# Side-chain substitutions in a minibinder for ribosome-binding factor A

The target was ribosome-binding factor A from Alphaproteobacteria.

Target sequence: MRVGELVRKELSDILTRGQLADPDLDGVIITVPEVRMTPDLRLASCLVMPLGGAHGERIVKALNRSAKYIRGQVSRRLTLKYMPDLRFVLDTRFDDDDRIGHLLHSPDVQRDIESDD

Starting binder sequence: SLKKIAEKLIRDVKNASYEEMRDILIKAVSKMSPKEILELIIIVKELSGENKALKRLVKTAEKVLKNEKNGKEVKIKLFKILFYFLFIVQNQ

Modelled complex:
Amino acid sequence: MRVGELVRKELSDILTRGQLADPDLDGVIITVPEVRMTPDLRLASCLVMPLGGAHGERIVKALNRSAKYIRGQVSRRLTLKYMPDLRFVLDTRFDDDDRIGHLLHSPDVQRDIESDD
Amino acid sequence: SLKKIAEKLIRDVKNASYEEMRDILIKAVSKMSPKEILELIIIVKELSGENKALKRLVKTAEKVLKNEKNGKEVKIKLFKILFYFLFIVQNQ
């Protein structure tokens, strides 16, 4: 229904297949948790989570180098009146959420501000 | 019961946002051991059909369990892998 979600689904399929030519993308599993559209629908900001984290900015740079090629792949699968340009940014929400560790490691005690397990 | 949890996860994540996915997954695995989380990943893969990325994620998860000595880090890493896994499953 929304353009951002349509783009997200197709983009996620393309990136999961791992068949892009750029060597920096070879063998990297990349998911797309969210696509944010500009109000005029001309730009899709694609939040990406590459597995293996240590090279996230390098992977994002490689994605942006391939953005026009990837846009073409998405465009073939969508019948949009106007296909947005793609811009890739690193999704840091998982790594920035320091509470995930606390929530996962409280087997005997639920979340506690003083927990020490 | 892990198969029932896996089936529920696949249903629940179908249209989940980032935040919903995170919360669903934390609730599902918060009480599990790392070994149970790996078993869950494998069952979700079995229920999801053939997919090269899912096969690679299972292998990565197996390496994490074998190679990482810190139990807290193991669980966080397996959670992250399962989180990636569910975004792939969501699109199938």

All structures and binding effects described here were computed, and none was measured.

## 1. Glu19→Trp + Ile76→Tyr

With Glu19→Trp + Ile76→Tyr, predicted binding improved over the starting design. In the binder's second helix, Glu19 had made no lasting contact, whereas Trp19 lay against target Arg93. In the fifth helix, position 76 exchanged target Gly101 and His105 for the hydrophobic Phe94 and Ile100. Either ring could have helped by burying more surface. This variant became the reference for subsequent comparison.

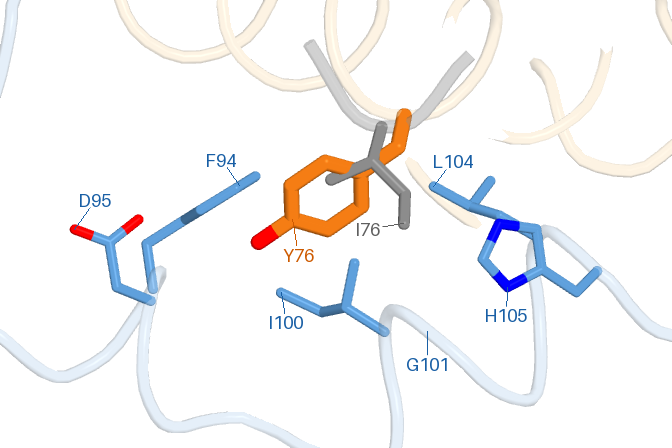
Ile76→Tyr near target Phe94, Ile100, Gly101 and His105, with the old side chain gray, the new one orange and target residues blue. The close-ups each come from a single predicted structure, whose polar contacts are dashed; the text follows the consensus of the predictions, so the two can differ.

## 2. Tyr84→Met

The predicted outcome for Tyr84→Met, relative to the reference, was a gain. In the fifth helix, Tyr84 had rested on target Thr31, Met49, Pro50 and Leu51, hydrogen-bonding to the Pro50 backbone. Methionine gave up that bond but kept the packing and also reached Ile29. A flexible chain may have fitted this largely nonpolar patch better than a rigid ring. Elsewhere, binder Tyr76 gained a hydrogen bond to target Asp95. Met84 was carried forward.

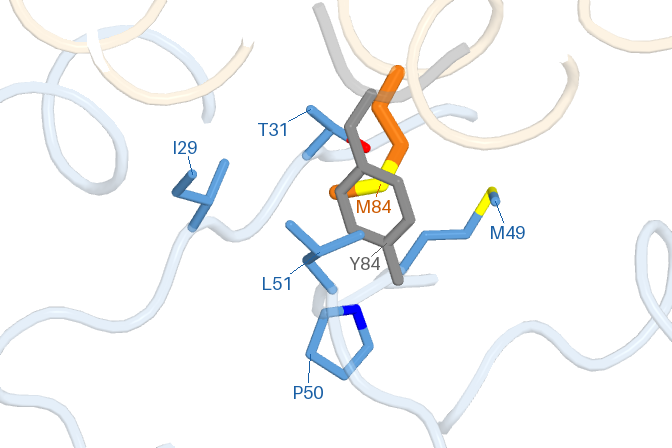
Tyr84→Met with target Ile29, Thr31, Met49, Pro50 and Leu51.

## 3. Arg22→Tyr

Arg22→Tyr was predicted to leave the binder holding the target less tightly. Arg22, in the second helix, had formed a salt bridge with target Asp97 while lying near the like-charged Arg99. Tyrosine lost the bridge, packed against Phe94, Asp97, Arg99 and Ile100, and hydrogen-bonded to the Ile100 backbone. The bulky ring may have disturbed the overall fit, since binder Met84 also left target Ile29. Arg22 was retained.

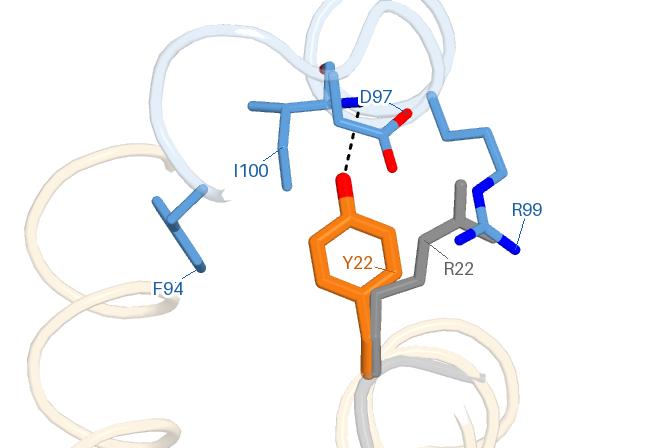
Arg22→Tyr beside target Phe94, Asp97, Arg99 and Ile100.

## 4. Lys72→Glu

With Lys72→Glu, predicted binding was essentially unchanged. Both side chains, near the start of the fifth helix, leaned on target His105, suggesting that this contact depended little on charge. The reference stood.

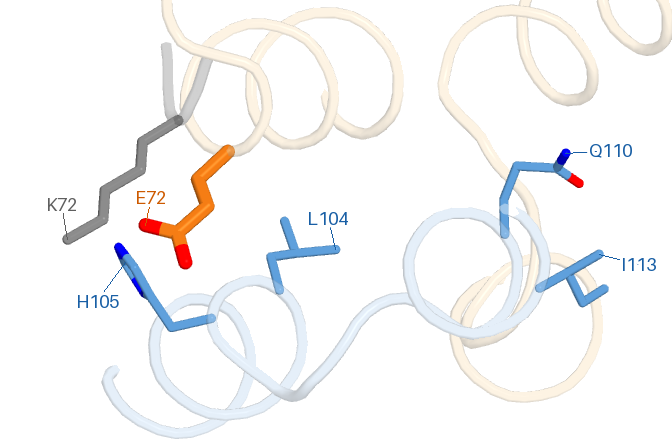
Lys72→Glu near target Leu104 and His105.

## 5. Lys80→Leu

The computed outcome for Lys80→Leu was a large loss. From the fifth helix, Lys80 had packed against target Met49 and Phe94 and formed a salt bridge with Asp95. Leucine kept only Phe94. The site apparently needed what lysine combined: a long aliphatic stem for the hydrophobic residues and a positive tip for the carboxylate. The substitution was dropped.

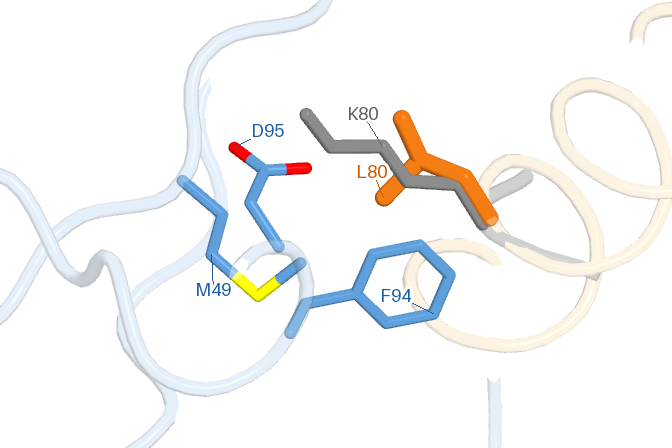
Lys80→Leu with target Met49, Phe94 and Asp95.

## 6. Lys31→Asn + Gly71→Pro

Lys31→Asn + Gly71→Pro left the binder about as tightly bound in the prediction. Neither position 31, in a binder loop, nor position 71, in the fifth helix, touched the target consistently before or after, which probably explained the indifference. Neither substitution was kept.

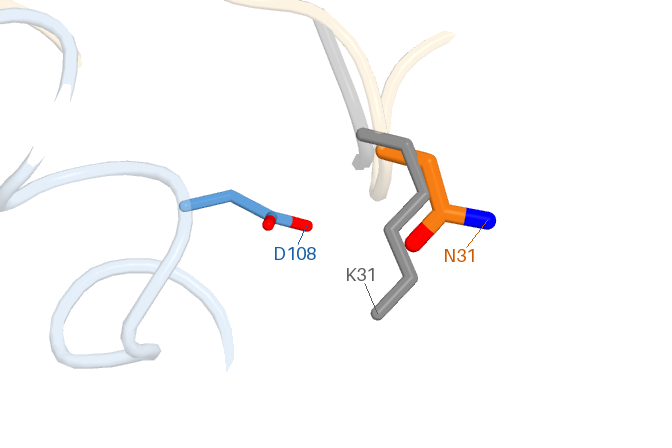
Lys31→Asn with target Asp108.

## 7. Arg22→Phe + Phe87→Pro

With Arg22→Phe + Phe87→Pro, predicted binding was severely compromised. Phe22 traded the salt bridge to target Asp97 for packing on Phe94, Asp97, Arg99 and Ile100, much as tyrosine had. Pro87 kept the contact with target Pro33 and added Thr31, but proline lacks a backbone amide hydrogen and could have distorted the fifth helix. Farther along that helix, Gln90 lost its hydrogen bond to target Arg8. The damage could not be assigned to either substitution alone, and both were discarded.

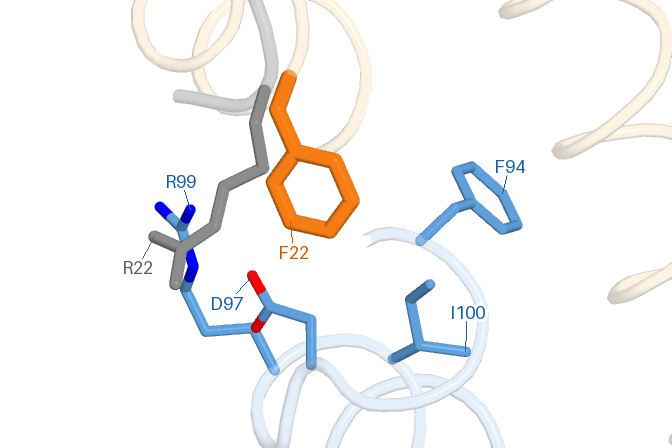
Arg22→Phe beside target Phe94, Asp97, Arg99 and Ile100.

## 8. Lys80→Thr

The predicted outcome for Lys80→Thr was a large loss. Like leucine, threonine touched target Phe94 but lost both Met49 and the salt bridge with Asp95. Polarity without length or charge seemed no substitute for lysine, which stayed.

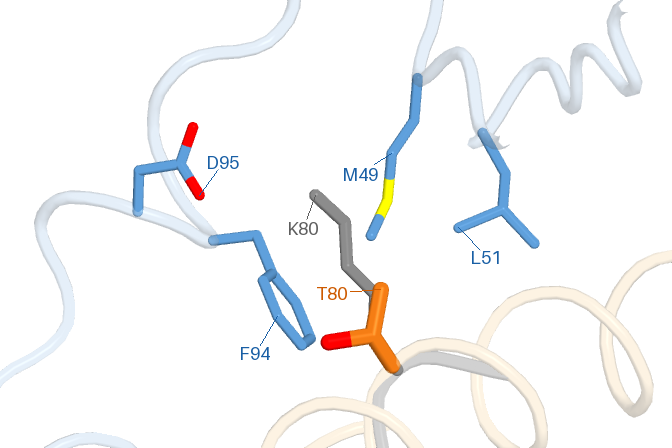
Lys80→Thr with target Met49, Leu51, Phe94 and Asp95.

## 9. Met84→Trp

Met84→Trp was expected to make the binder hold less tightly. Tryptophan kept target Thr31, Met49, Pro50 and Leu51 and hydrogen-bonded to the Met49 backbone, but missed Ile29. Binder Thr60 and Lys80 also lost their packing on target Leu51 and Met49, respectively. As with tyrosine, a backbone hydrogen bond apparently did not compensate for a poorly fitting ring. Met84 remained.

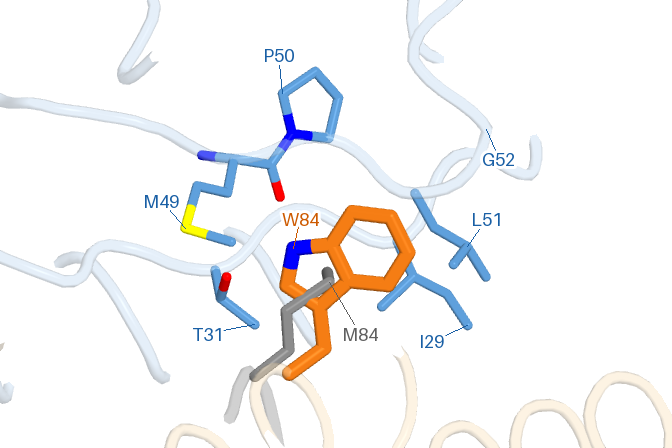
Met84→Trp among target Ile29, Thr31, Met49, Pro50, Leu51 and Gly52.

## 10. Phe79→Leu + Lys80→Arg

With Phe79→Leu + Lys80→Arg, predicted binding improved. Arginine preserved the packing on target Met49 and Phe94 and the salt bridge with Asp95, and added a hydrogen bond to the Pro50 backbone. Its neighbor Phe79 had rested on target Phe94 and Ile100, whereas Leu79 only grazed Phe94, Leu103 and Leu104. Binder Leu25 and Ile26 now met target Phe94 and Ile100, respectively, perhaps using the vacated room, although binder Asn91 lost hydrogen bonds to target Arg8 and Ser12. Either substitution might have driven the gain, and the pair entered the reference together.

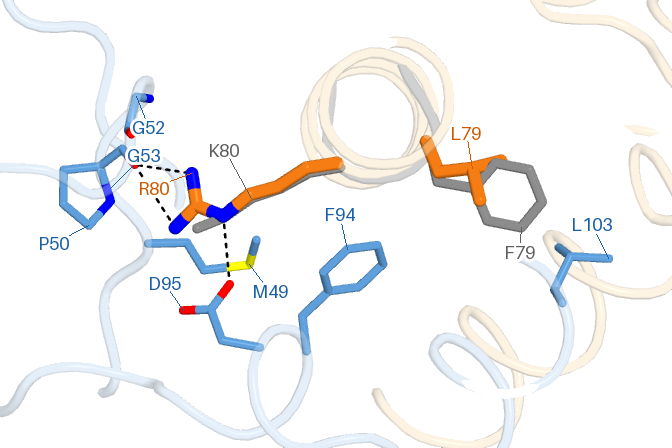
Phe79→Leu + Lys80→Arg near target Met49, Pro50, Phe94, Asp95 and Leu103.

## 11. Ser17→Asn + Lys72→Glu

The modelled outcome for Ser17→Asn + Lys72→Glu was no appreciable change. Position 17, in a binder loop, made no stable contact in either form. Lys72 had only brushed target Leu104 and His105 in the new reference; glutamate packed against the former and hydrogen-bonded to the latter. These contacts brought no evident benefit, and the variant was set aside.

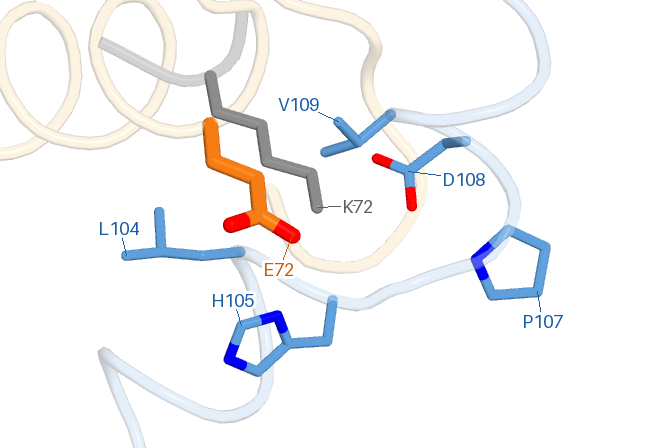
Lys72→Glu near target Leu104, His105, Pro107, Asp108 and Val109.

## 12. Gly71→Pro

Gly71→Pro alone left the binder about as tightly bound in the model. Neither residue engaged the target, and proline is often tolerated at the start of a helix, where this position lay. The reference kept glycine.

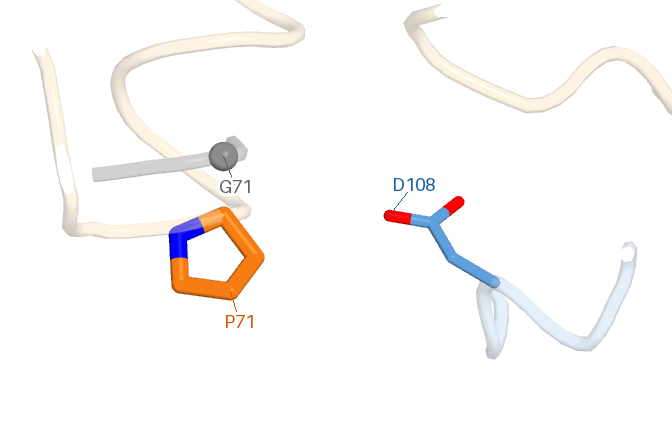
Gly71→Pro with target Asp108.

## 13. Leu47→Gly + Lys72→Glu

With Leu47→Gly + Lys72→Glu, predicted binding stayed much the same. Position 47, in the third helix, had no persistent target contact with or without its side chain. Glu72 again met target Leu104 and hydrogen-bonded to His105. The pair was not adopted.

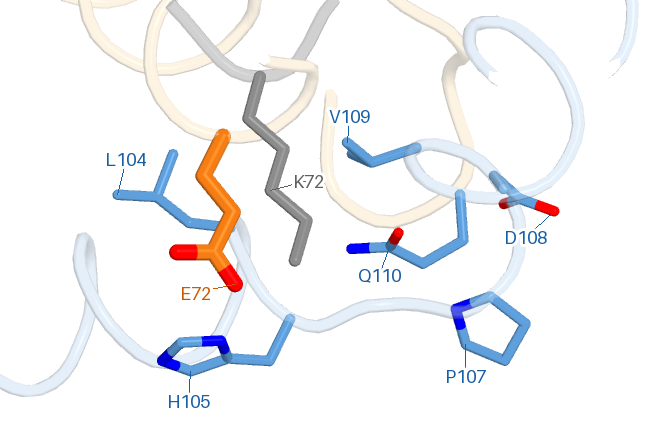
Lys72→Glu alongside target Leu104, His105 and nearby Pro107 to Gln110.

## 14. Leu25→Phe + Lys31→Asn

The predicted outcome for Leu25→Phe + Lys31→Asn was a draw. In the second helix, Phe25 kept leucine's contact with target Phe94 and extended to Ile100, while Asn31 came into marginal contact with target Asp108 and Arg111. Binder Asn91 regained its hydrogen bonds to target Arg8 and Ser12 but lost one to the Lys9 backbone. Such exchanges may have balanced out, and the reference was unchanged.

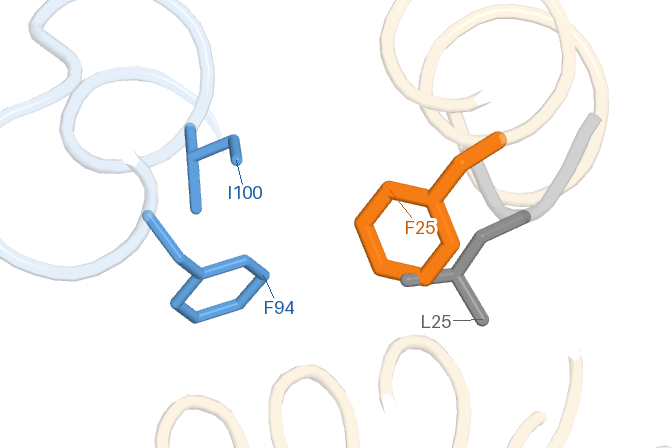
Leu25→Phe with target Phe94 and Ile100.

## 15. Arg22→Leu + Thr60→Ser

Arg22→Leu + Thr60→Ser left the binder with about the same expected affinity. Leu22 abandoned target Asp97 and Arg99 for Phe94 and Ile100, and binder Asp23 formed a salt bridge with Arg99. In the fourth helix, the smaller Ser60 retained only a trace of threonine's contact with target Leu51. The Asp97 bridge thus appeared replaceable, perhaps offset by nonpolar packing, relief of like-charge repulsion and the new ion pair. Neither substitution was carried forward.

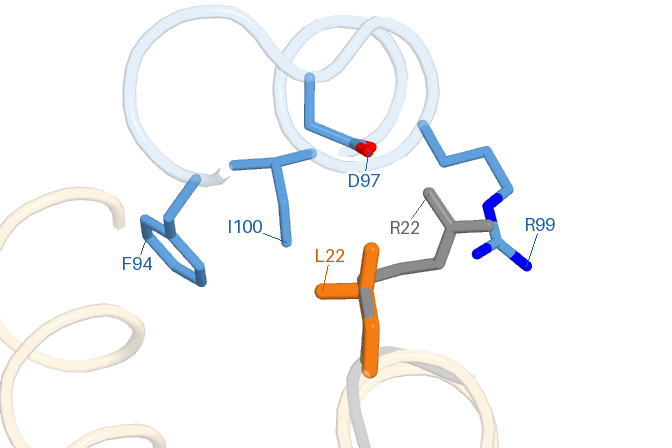
Arg22→Leu beside target Phe94, Asp97, Arg99 and Ile100.

## 16. Lys72→Glu

With Lys72→Glu alone, predicted binding again matched the reference. Glutamate turned lysine's glancing contact with target Leu104 into packing, this time without a hydrogen bond to His105. Position 72 seemed peripheral, and lysine was retained.

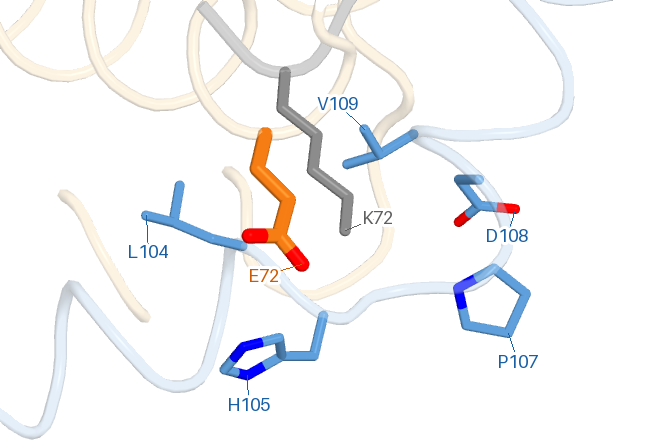
Lys72→Glu with target Leu104, His105 and Pro107 to Val109.

## The final design and the target's preferences

The best design was variant 10, which carried Glu19→Trp + Ile76→Tyr + Phe79→Leu + Lys80→Arg + Tyr84→Met. It was predicted to bind far better than the starting design, with a confidently modelled interface.

Final binder sequence: SLKKIAEKLIRDVKNASYWEMRDILIKAVSKMSPKEILELIIIVKELSGENKALKRLVKTAEKVLKNEKNGKEVKYKLLRILFMFLFIVQNQ

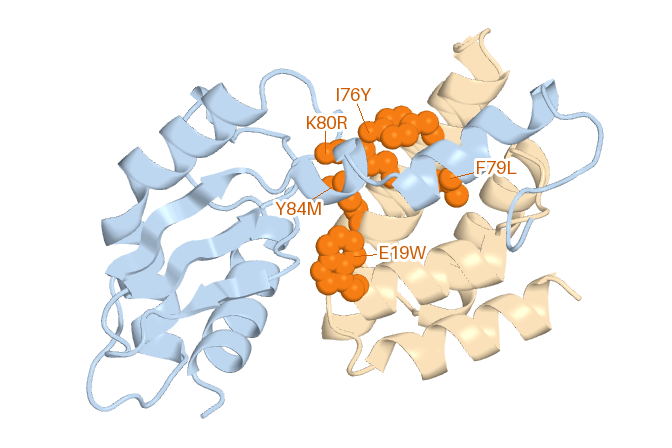
The final complex, with the target pale blue, the binder pale orange and side chains differing from the start shown as orange spheres.

The predictions favored a long, positively charged side chain at binder position 80, lying across target Met49 and Phe94 and pairing with Asp95. At 84 they favored flexible methionine on the patch from target Ile29 and Thr31 to Met49, Pro50 and Leu51. Aromatic residues at 19 and 76, meeting target Arg93 and Phe94, were favored as a pair, as was Leu79 with Arg80. Binder Tyr18 and Phe83 also engaged target Phe94, and Arg56 and Leu57 covered Ile29, but these were never varied.

The predictions disfavored short, uncharged residues at 80, large rings at 84, and aromatic residues at 22, where arginine or, alongside Ser60, leucine served. Proline at 87 was suspect, though never tested alone. The substitutions tried at 17, 25, 31, 47, 71 and 72 made little computed difference.